Side-chain changes in a minibinder against a bacterial mRNA interferase

The binder covers a patch of this bacterial mRNA interferase where strands present nonpolar side chains, bordered by lysines and largely polar loops. It is a 75-residue minibinder that lays its second helix across the patch while its first helix meets a loop at the edge.

Target sequence: MELEQYSIVLVNLDPTIGSEIKKTRPCVIVSPNEINKFLRTIVVAPMTTNLKNYPTRIKVKHNGKKGMIAIDQIRTIDKSRILKTFDQLSKSEIQKCKEIIKETFVD

Starting binder: MSLEEFEAILARLIKEIEGKLARMKDKEKKREASKMYDYLIFNTGMAQEPAQRDPNALGEFEREIRKLQALKAQI

All structures and outcomes here are computed predictions, untested in the laboratory. Each mutant is built on and compared with the reference, the best design so far.

1. Binder Asp38 forms a salt bridge with target Lys84, and binder Gln48 hydrogen-bonds to the target backbone at Lys22 and Thr24. Does the mutant with Asp38 to Met and Gln48 to Asp lose affinity? Yes, affinity is predicted to fall, and no reliable binding pose emerges. Methionine cannot form the salt bridge and aspartate cannot donate glutamine's hydrogen bonds, so either change could be responsible.

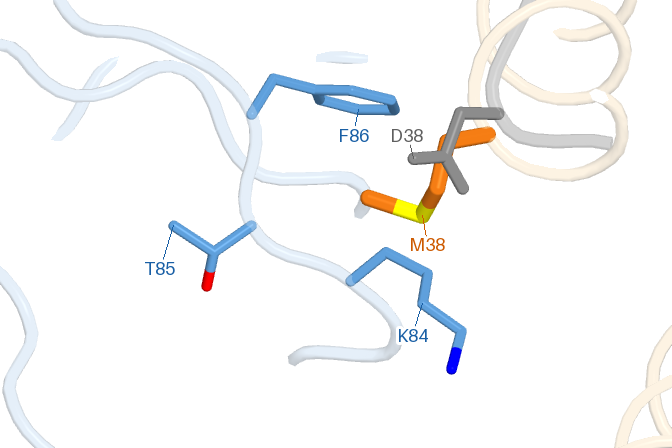
Binder Asp38 to Met beside target Lys84, Thr85 and Phe86, with the old side chain gray, the new one orange and target residues blue. Throughout, dashed lines are the polar contacts of just the one model drawn; only those that persist from model to model count as bonds in the text.

2. Binder Glu18 only grazes target Leu83, while binder Phe42 nestles among target Ile8, Pro26, Met47, His62, Asn63 and Phe86. Is Glu18 to Ile with Phe42 to Val expected to enhance or reduce affinity? It is expected to reduce it greatly. The binder's placement becomes uncertain, probably because valine is too short for this mostly nonpolar pocket, though the changes are not separated.

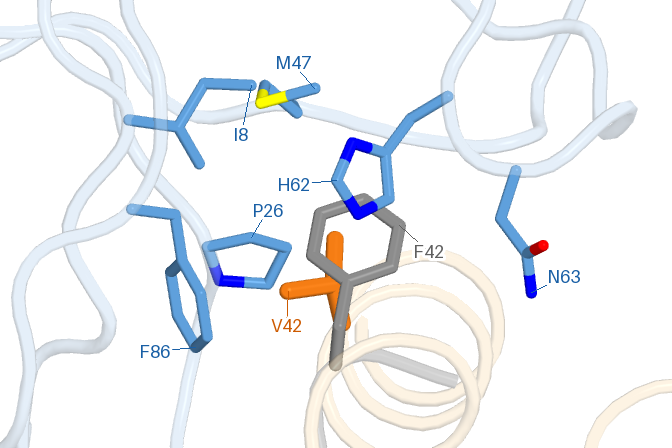
Binder Phe42 to Val among target Ile8, Pro26, Met47 and Phe86.

3. Binder Asn43 hydrogen-bonds to target Asn63 and touches Lys65; binder Met46 lies against target Pro26 and Met47 through Thr49. Does the binder bind better with Asn43 to Tyr and Met46 to Leu? No, predicted binding is worse, with no dependable pose. Tyrosine may be too bulky for asparagine's place, or branched leucine may fit less well than flexible methionine.

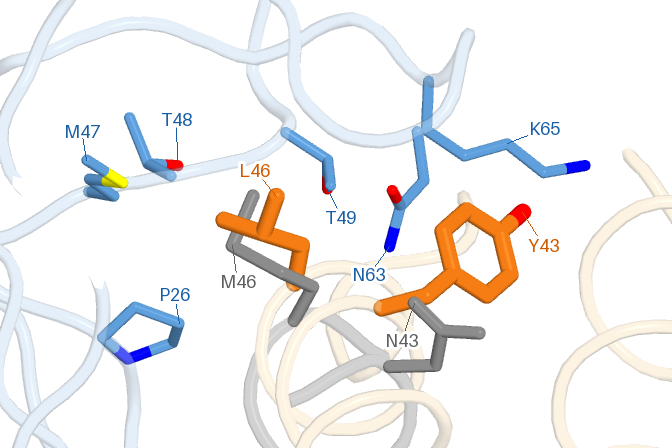
Binder Asn43 to Tyr and Met46 to Leu near target Pro26, Met47, Asn63 and Lys65.

4. Binder Glu49 hydrogen-bonds to target Thr48 and the backbone of Thr49. Does Glu49 to Arg weaken binding? Yes, severely in the model, which cannot place the binder with confidence. This loop likely needs a hydrogen-bond acceptor, and arginine would also bring positive charge near target Arg25.

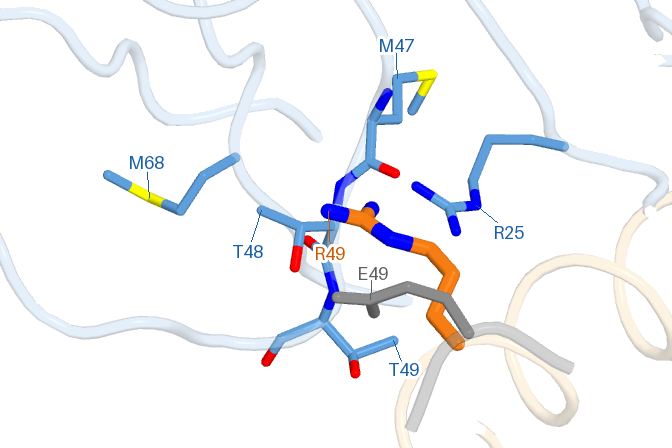
Binder Glu49 to Arg, laid onto the reference pose, near target Arg25, Thr48 and Thr49.

5. Binder Glu18 brushes target Leu83, and binder Phe42 fills the pocket around target Pro26 and Phe86. Were the binder to carry Glu18 to Met and Phe42 to Trp, how would it fare? Likely far worse than the reference. No convincing complex forms in the model. The larger ring may overfill the pocket, although a contribution from binder Met18 cannot be excluded.

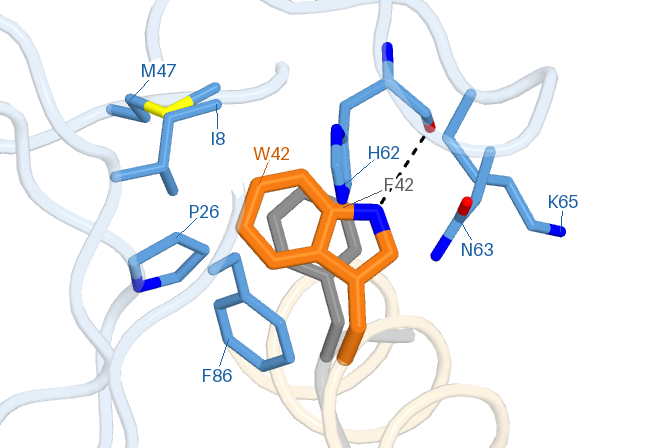
Binder Phe42 to Trp among target Ile8, Pro26, His62 and Phe86.

6. Binder Glu7, on the first helix, rests against target Ile21 and Lys22. Does Glu7 to Lys cost us anything in binding? Yes, a loss is predicted, and the pose becomes unreliable. Repulsion from target Lys22 and Lys23 is a plausible cause.

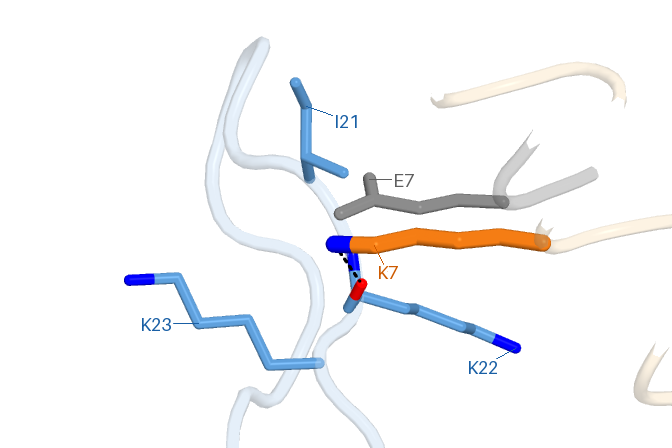
Binder Glu7 to Lys beside target Ile21, Lys22 and Lys23.

7. The ring of binder Phe42 meets nonpolar target residues including Ile8, Met47 and Phe86. Does the Phe42 to Glu mutant lose affinity? Yes, the computed loss is large, and the binder has no well-defined placement. This single change shows that the position matters, presumably because a carboxylate fills the pocket poorly and is costly to bury.

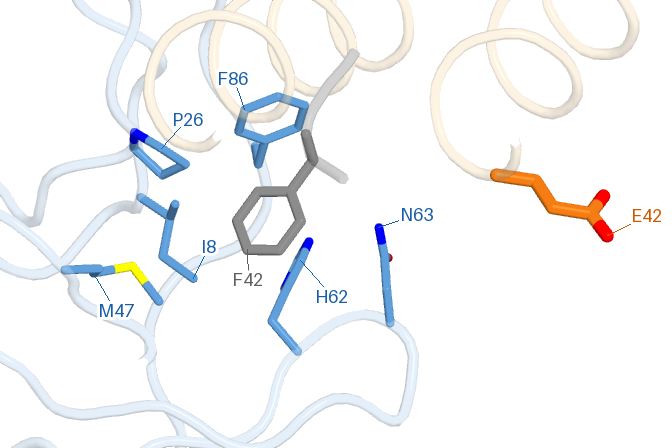
Binder Phe42 to Glu, laid onto the reference pose, among target Ile8, Met47 and Phe86.

8. Binder Ala11, on the first helix, touches target Lys22. Is Ala11 to Val expected to enhance or reduce affinity? It is expected to do neither, and alanine stays. Valine only skims target Thr24, and binder Glu4 leaves target Ile21, so the extra bulk seems to find little use here.

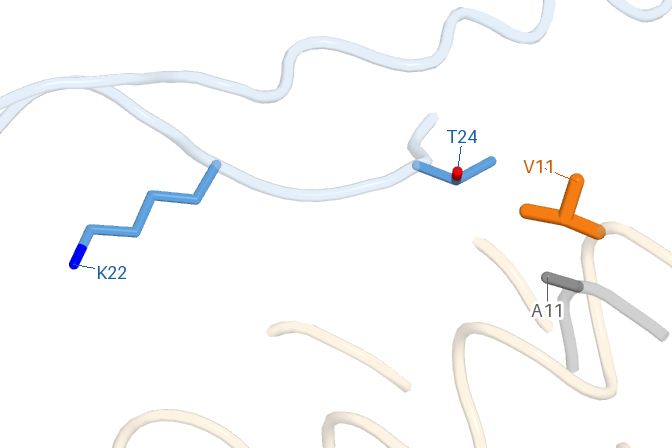
Binder Ala11 to Val near target Lys22 and Thr24.

9. Binder Gly45, in the second helix, scarcely reaches target Thr24, Arg25 and Pro26. Does the binder bind better with Gly45 to Phe? Yes, predicted binding is far better, and this mutant becomes the reference. The ring settles on target Leu10 and Thr24. Binder Glu7 and Glu49 gain salt bridges to target Lys23 and Arg25 respectively, while some packing elsewhere is lost. Phenylalanine probably fills a gap over the strands, and replacing glycine may also steady the helix.

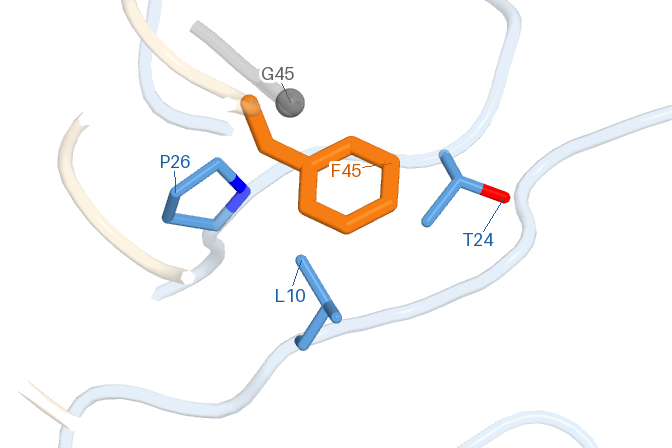
Binder Gly45 to Phe beside target Leu10, Thr24 and Pro26.

10. Binder Ile41 leans on target Lys84 and Phe86. Does Ile41 to Leu weaken binding? No, modelled binding looks about the same, and the reference stands. Leucine keeps only the Lys84 contact, while binder Glu60 gains a salt bridge to target Lys65. The site appears to accept either of these similarly sized nonpolar residues.

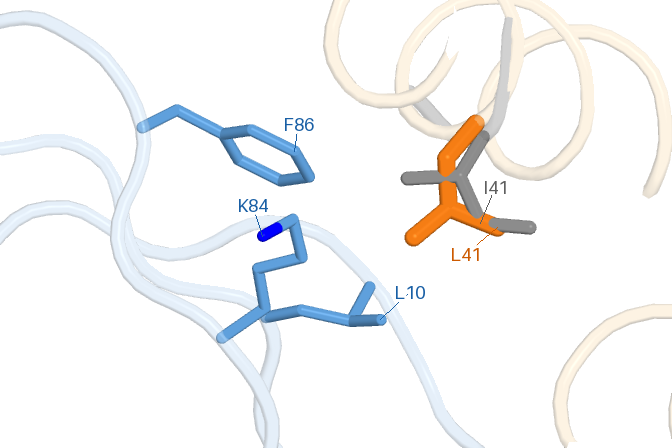
Binder Ile41 to Leu near target Leu10, Lys84 and Phe86.

11. Binder Pro50 touches target Thr49, and binder Ile41 still meets target Lys84 and Phe86. Were the binder to carry both Ile41 to Leu and Pro50 to Lys, how would it fare? Likely better than the reference, so both are carried forward. Leucine contacts target Leu10 and Lys84, lysine keeps the Thr49 contact, and binder Arg53 reaches target Asn50. Since leucine alone is neutral, the gain seems to require Lys50, perhaps because removing proline relieves strain in the helix.

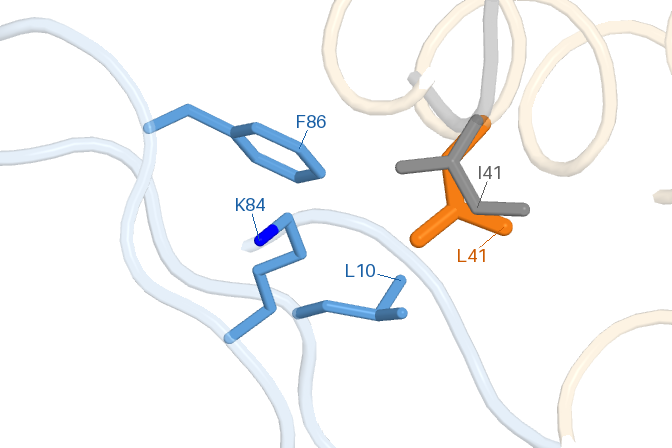
Binder Ile41 to Leu with target Leu10, Lys84 and Phe86.

12. Binder Asp38 pairs with target Lys84 and touches Phe86; binder Phe45 covers target Leu10, Thr24 and Pro26. Do Asp38 to Met and Phe45 to Asp cost us anything in binding? Yes, a great deal is predicted to be lost, and no trustworthy pose remains. A charge facing the nonpolar patch is a likely cause, possibly compounded by the missing salt bridge.

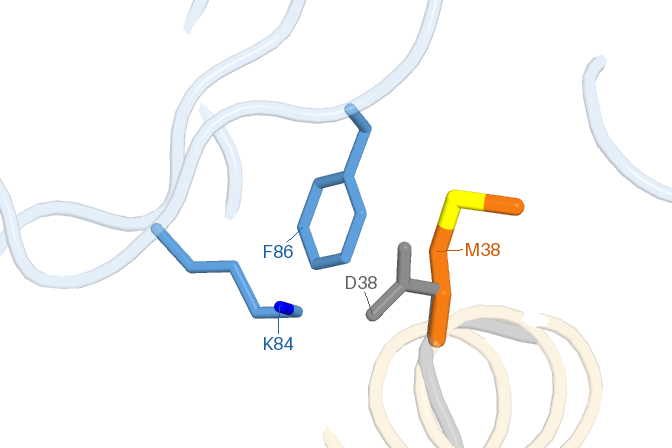
Binder Asp38 to Met, laid onto the reference pose, beside target Lys84 and Phe86.

13. Binder Phe45 sits over target Leu10, Thr24 and Pro26, while binder Arg53 hydrogen-bonds to target Thr49 and touches Asn50. Does the mutant with Phe45 to Val and Arg53 to Thr lose affinity? Yes, predicted affinity drops sharply. Valine misses Thr24, the new threonine makes no lasting contact, and binder Phe42 and Met46 lose some packing. Both replacements may simply be too short.

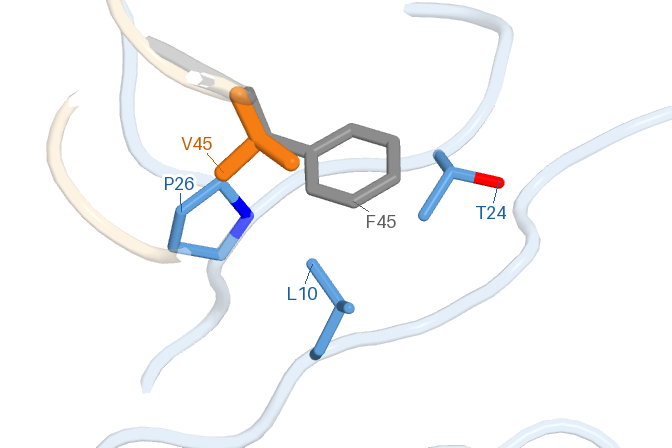
Binder Phe45 to Val beside target Leu10, Thr24 and Pro26.

14. Binder Leu41 touches target Leu10 and Lys84, and binder Phe42 contacts target Ile8, Pro26, Met47, His62 and Phe86. Is Leu41 to Val with Phe42 to Leu expected to enhance or reduce affinity? It is expected to reduce it greatly. Valine trades target Leu10 for Phe86, and the new leucine falls short of target Met47. An underfilled pocket could explain this, though neither change is tried alone.

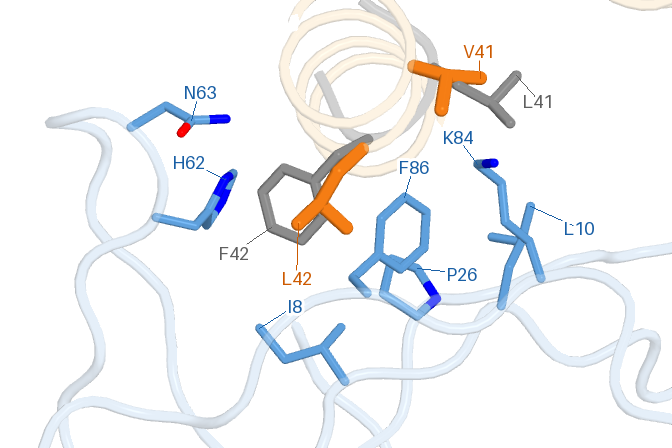
Binder Leu41 to Val and Phe42 to Leu among target Ile8, Leu10, Pro26, Lys84 and Phe86.

15. Binder Glu7 now forms a salt bridge with target Lys23. Does the binder bind better with Glu7 to Ile? Yes, it is predicted to, and this becomes the reference. Isoleucine lies against target Ile21 and Lys22, binder Leu10 joins it on Ile21, and binder Gln52 hydrogen-bonds to the target's Lys22 backbone. A small nonpolar cluster apparently offers more than a salt bridge at this edge.

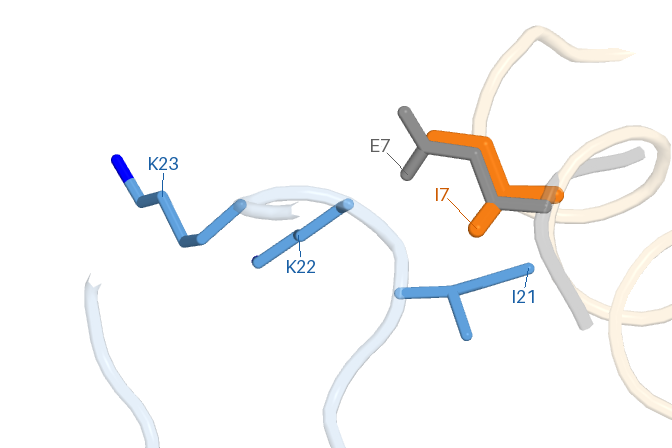
Binder Glu7 to Ile beside target Ile21, Lys22 and Lys23.

16. Binder Phe45 now spans target Leu10, Ile21, Thr24 and Pro26. Does Phe45 to Thr weaken binding? Yes, in the model it does. Threonine retains only Leu10 and Pro26, and despite some new contacts elsewhere, binder Leu10 and Ala11 part from target Ile21. The large ring may help hold that loop against the first helix.

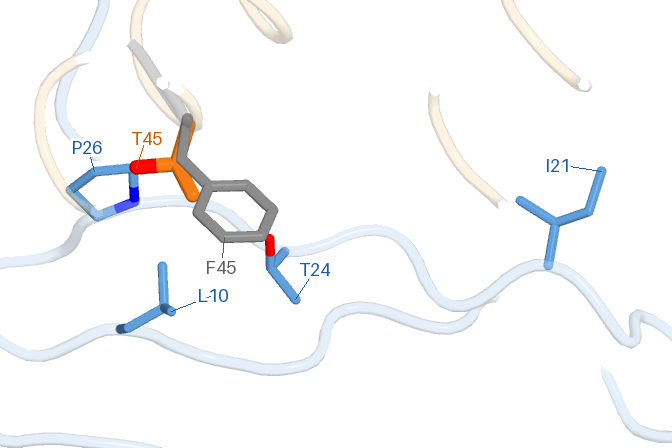
Binder Phe45 to Thr among target Leu10, Ile21, Thr24 and Pro26.

17. Binder Arg53 hydrogen-bonds to target Thr49 and rests on Asn50. Were the binder to carry Arg53 to Gly, how would it fare? Likely far worse than the reference. Glycine has no stable contact, and the first helix loses packing on target Ile21 and Lys22, although binder Glu49 gains a salt bridge to target Arg25. Both the lost reach and a more flexible helix may contribute.

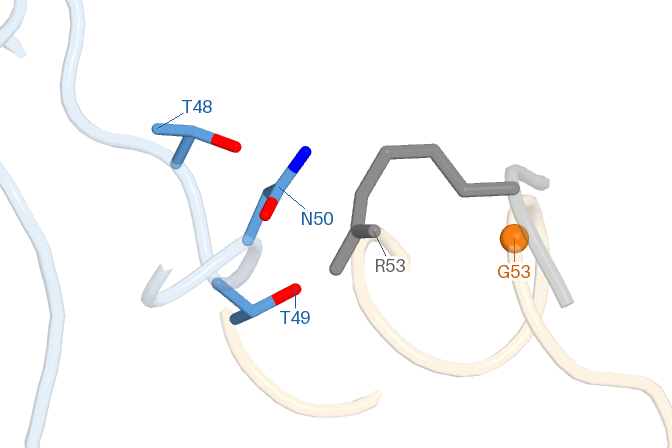
Binder Arg53 to Gly near target Thr48, Thr49 and Asn50.

18. Binder Tyr39 touches target Asn63 and hydrogen-bonds to it through its own backbone, while binder Phe42 occupies the neighboring pocket. Do Tyr39 to Asn and Phe42 to Met cost us anything in binding? Yes, the predicted cost is large. The new asparagine adds a hydrogen bond to target Asn63, but binder Asn43 loses its own. Methionine misses target Met47, and binder Lys67 comes close to the like-charged target Lys65. Loss of the pocket's ring is a plausible cause, though the effects cannot be separated.

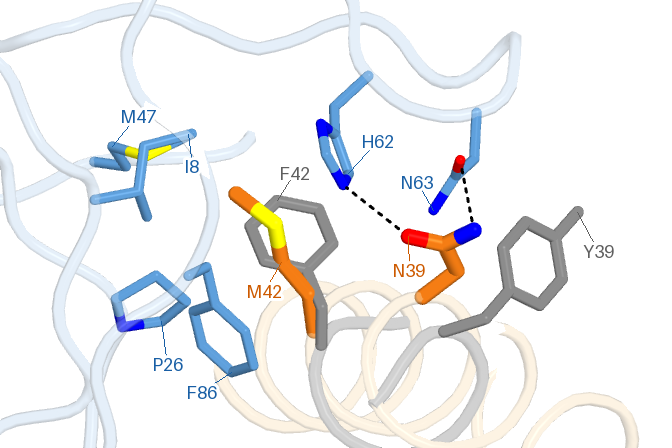
Binder Tyr39 to Asn and Phe42 to Met among target Pro26, Met47, His62 and Asn63.

19. Binder Glu49 touches target Arg25 and hydrogen-bonds to Thr48 and Thr49. Does the Glu49 to Asp mutant lose affinity? No, predicted affinity is roughly preserved, and the reference stays. Aspartate keeps hydrogen bonds to Thr49 and forms a salt bridge with Arg25, though the Thr48 contact and some first-helix packing disappear. The carboxylate seems to matter more than side-chain length.

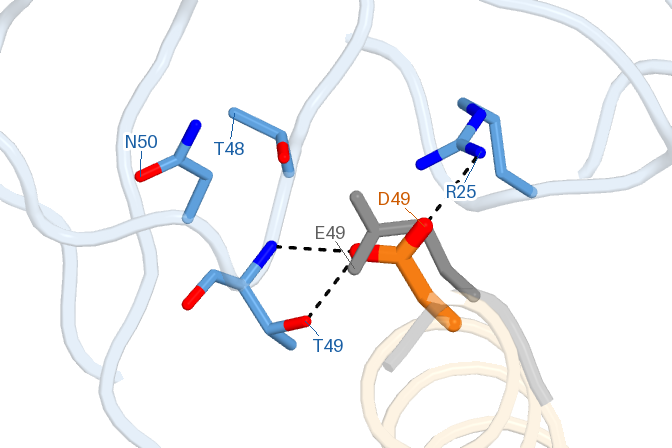
Binder Glu49 to Asp near target Arg25, Thr48 and Thr49.

The best design overall is mutant 15, which carries Glu7 to Ile, Ile41 to Leu, Gly45 to Phe and Pro50 to Lys. It is predicted to bind far better than the starting binder, with a confidently modelled interface.

Final binder: MSLEEFIAILARLIKEIEGKLARMKDKEKKREASKMYDYLLFNTFMAQEKAQRDPNALGEFEREIRKLQALKAQI

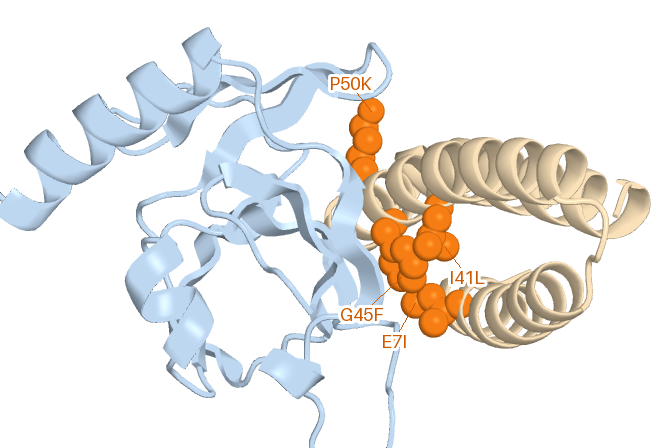
The final complex, with the target pale blue, the binder pale orange and side chains that differ from the start as orange spheres.

The predictions favor a helix that sets two phenylalanines against the target's strands: binder Phe42 in the pocket of target Ile8, Pro26, Met47, His62 and Phe86, and binder Phe45 across target Leu10, Thr24 and the nearby loop residue Ile21. Around them, they favor leucine or isoleucine at binder position 41, an acidic residue at 49, lysine over proline at 50, and a long hydrogen-bond donor, arginine, at 53. On the first helix, nonpolar Ile7 suits the target's Ile21 loop. Binder Asp38, Tyr39, Asn43, Met46 and Gln48 look worth keeping, though that evidence comes only from paired changes.

The predictions disfavor positive charge at binder positions 7 and 49, and small side chains at 45 and 53. Above all they argue for leaving Phe42 in place, since every mutant that replaces it, whether with something smaller, larger or charged, is modelled as far worse.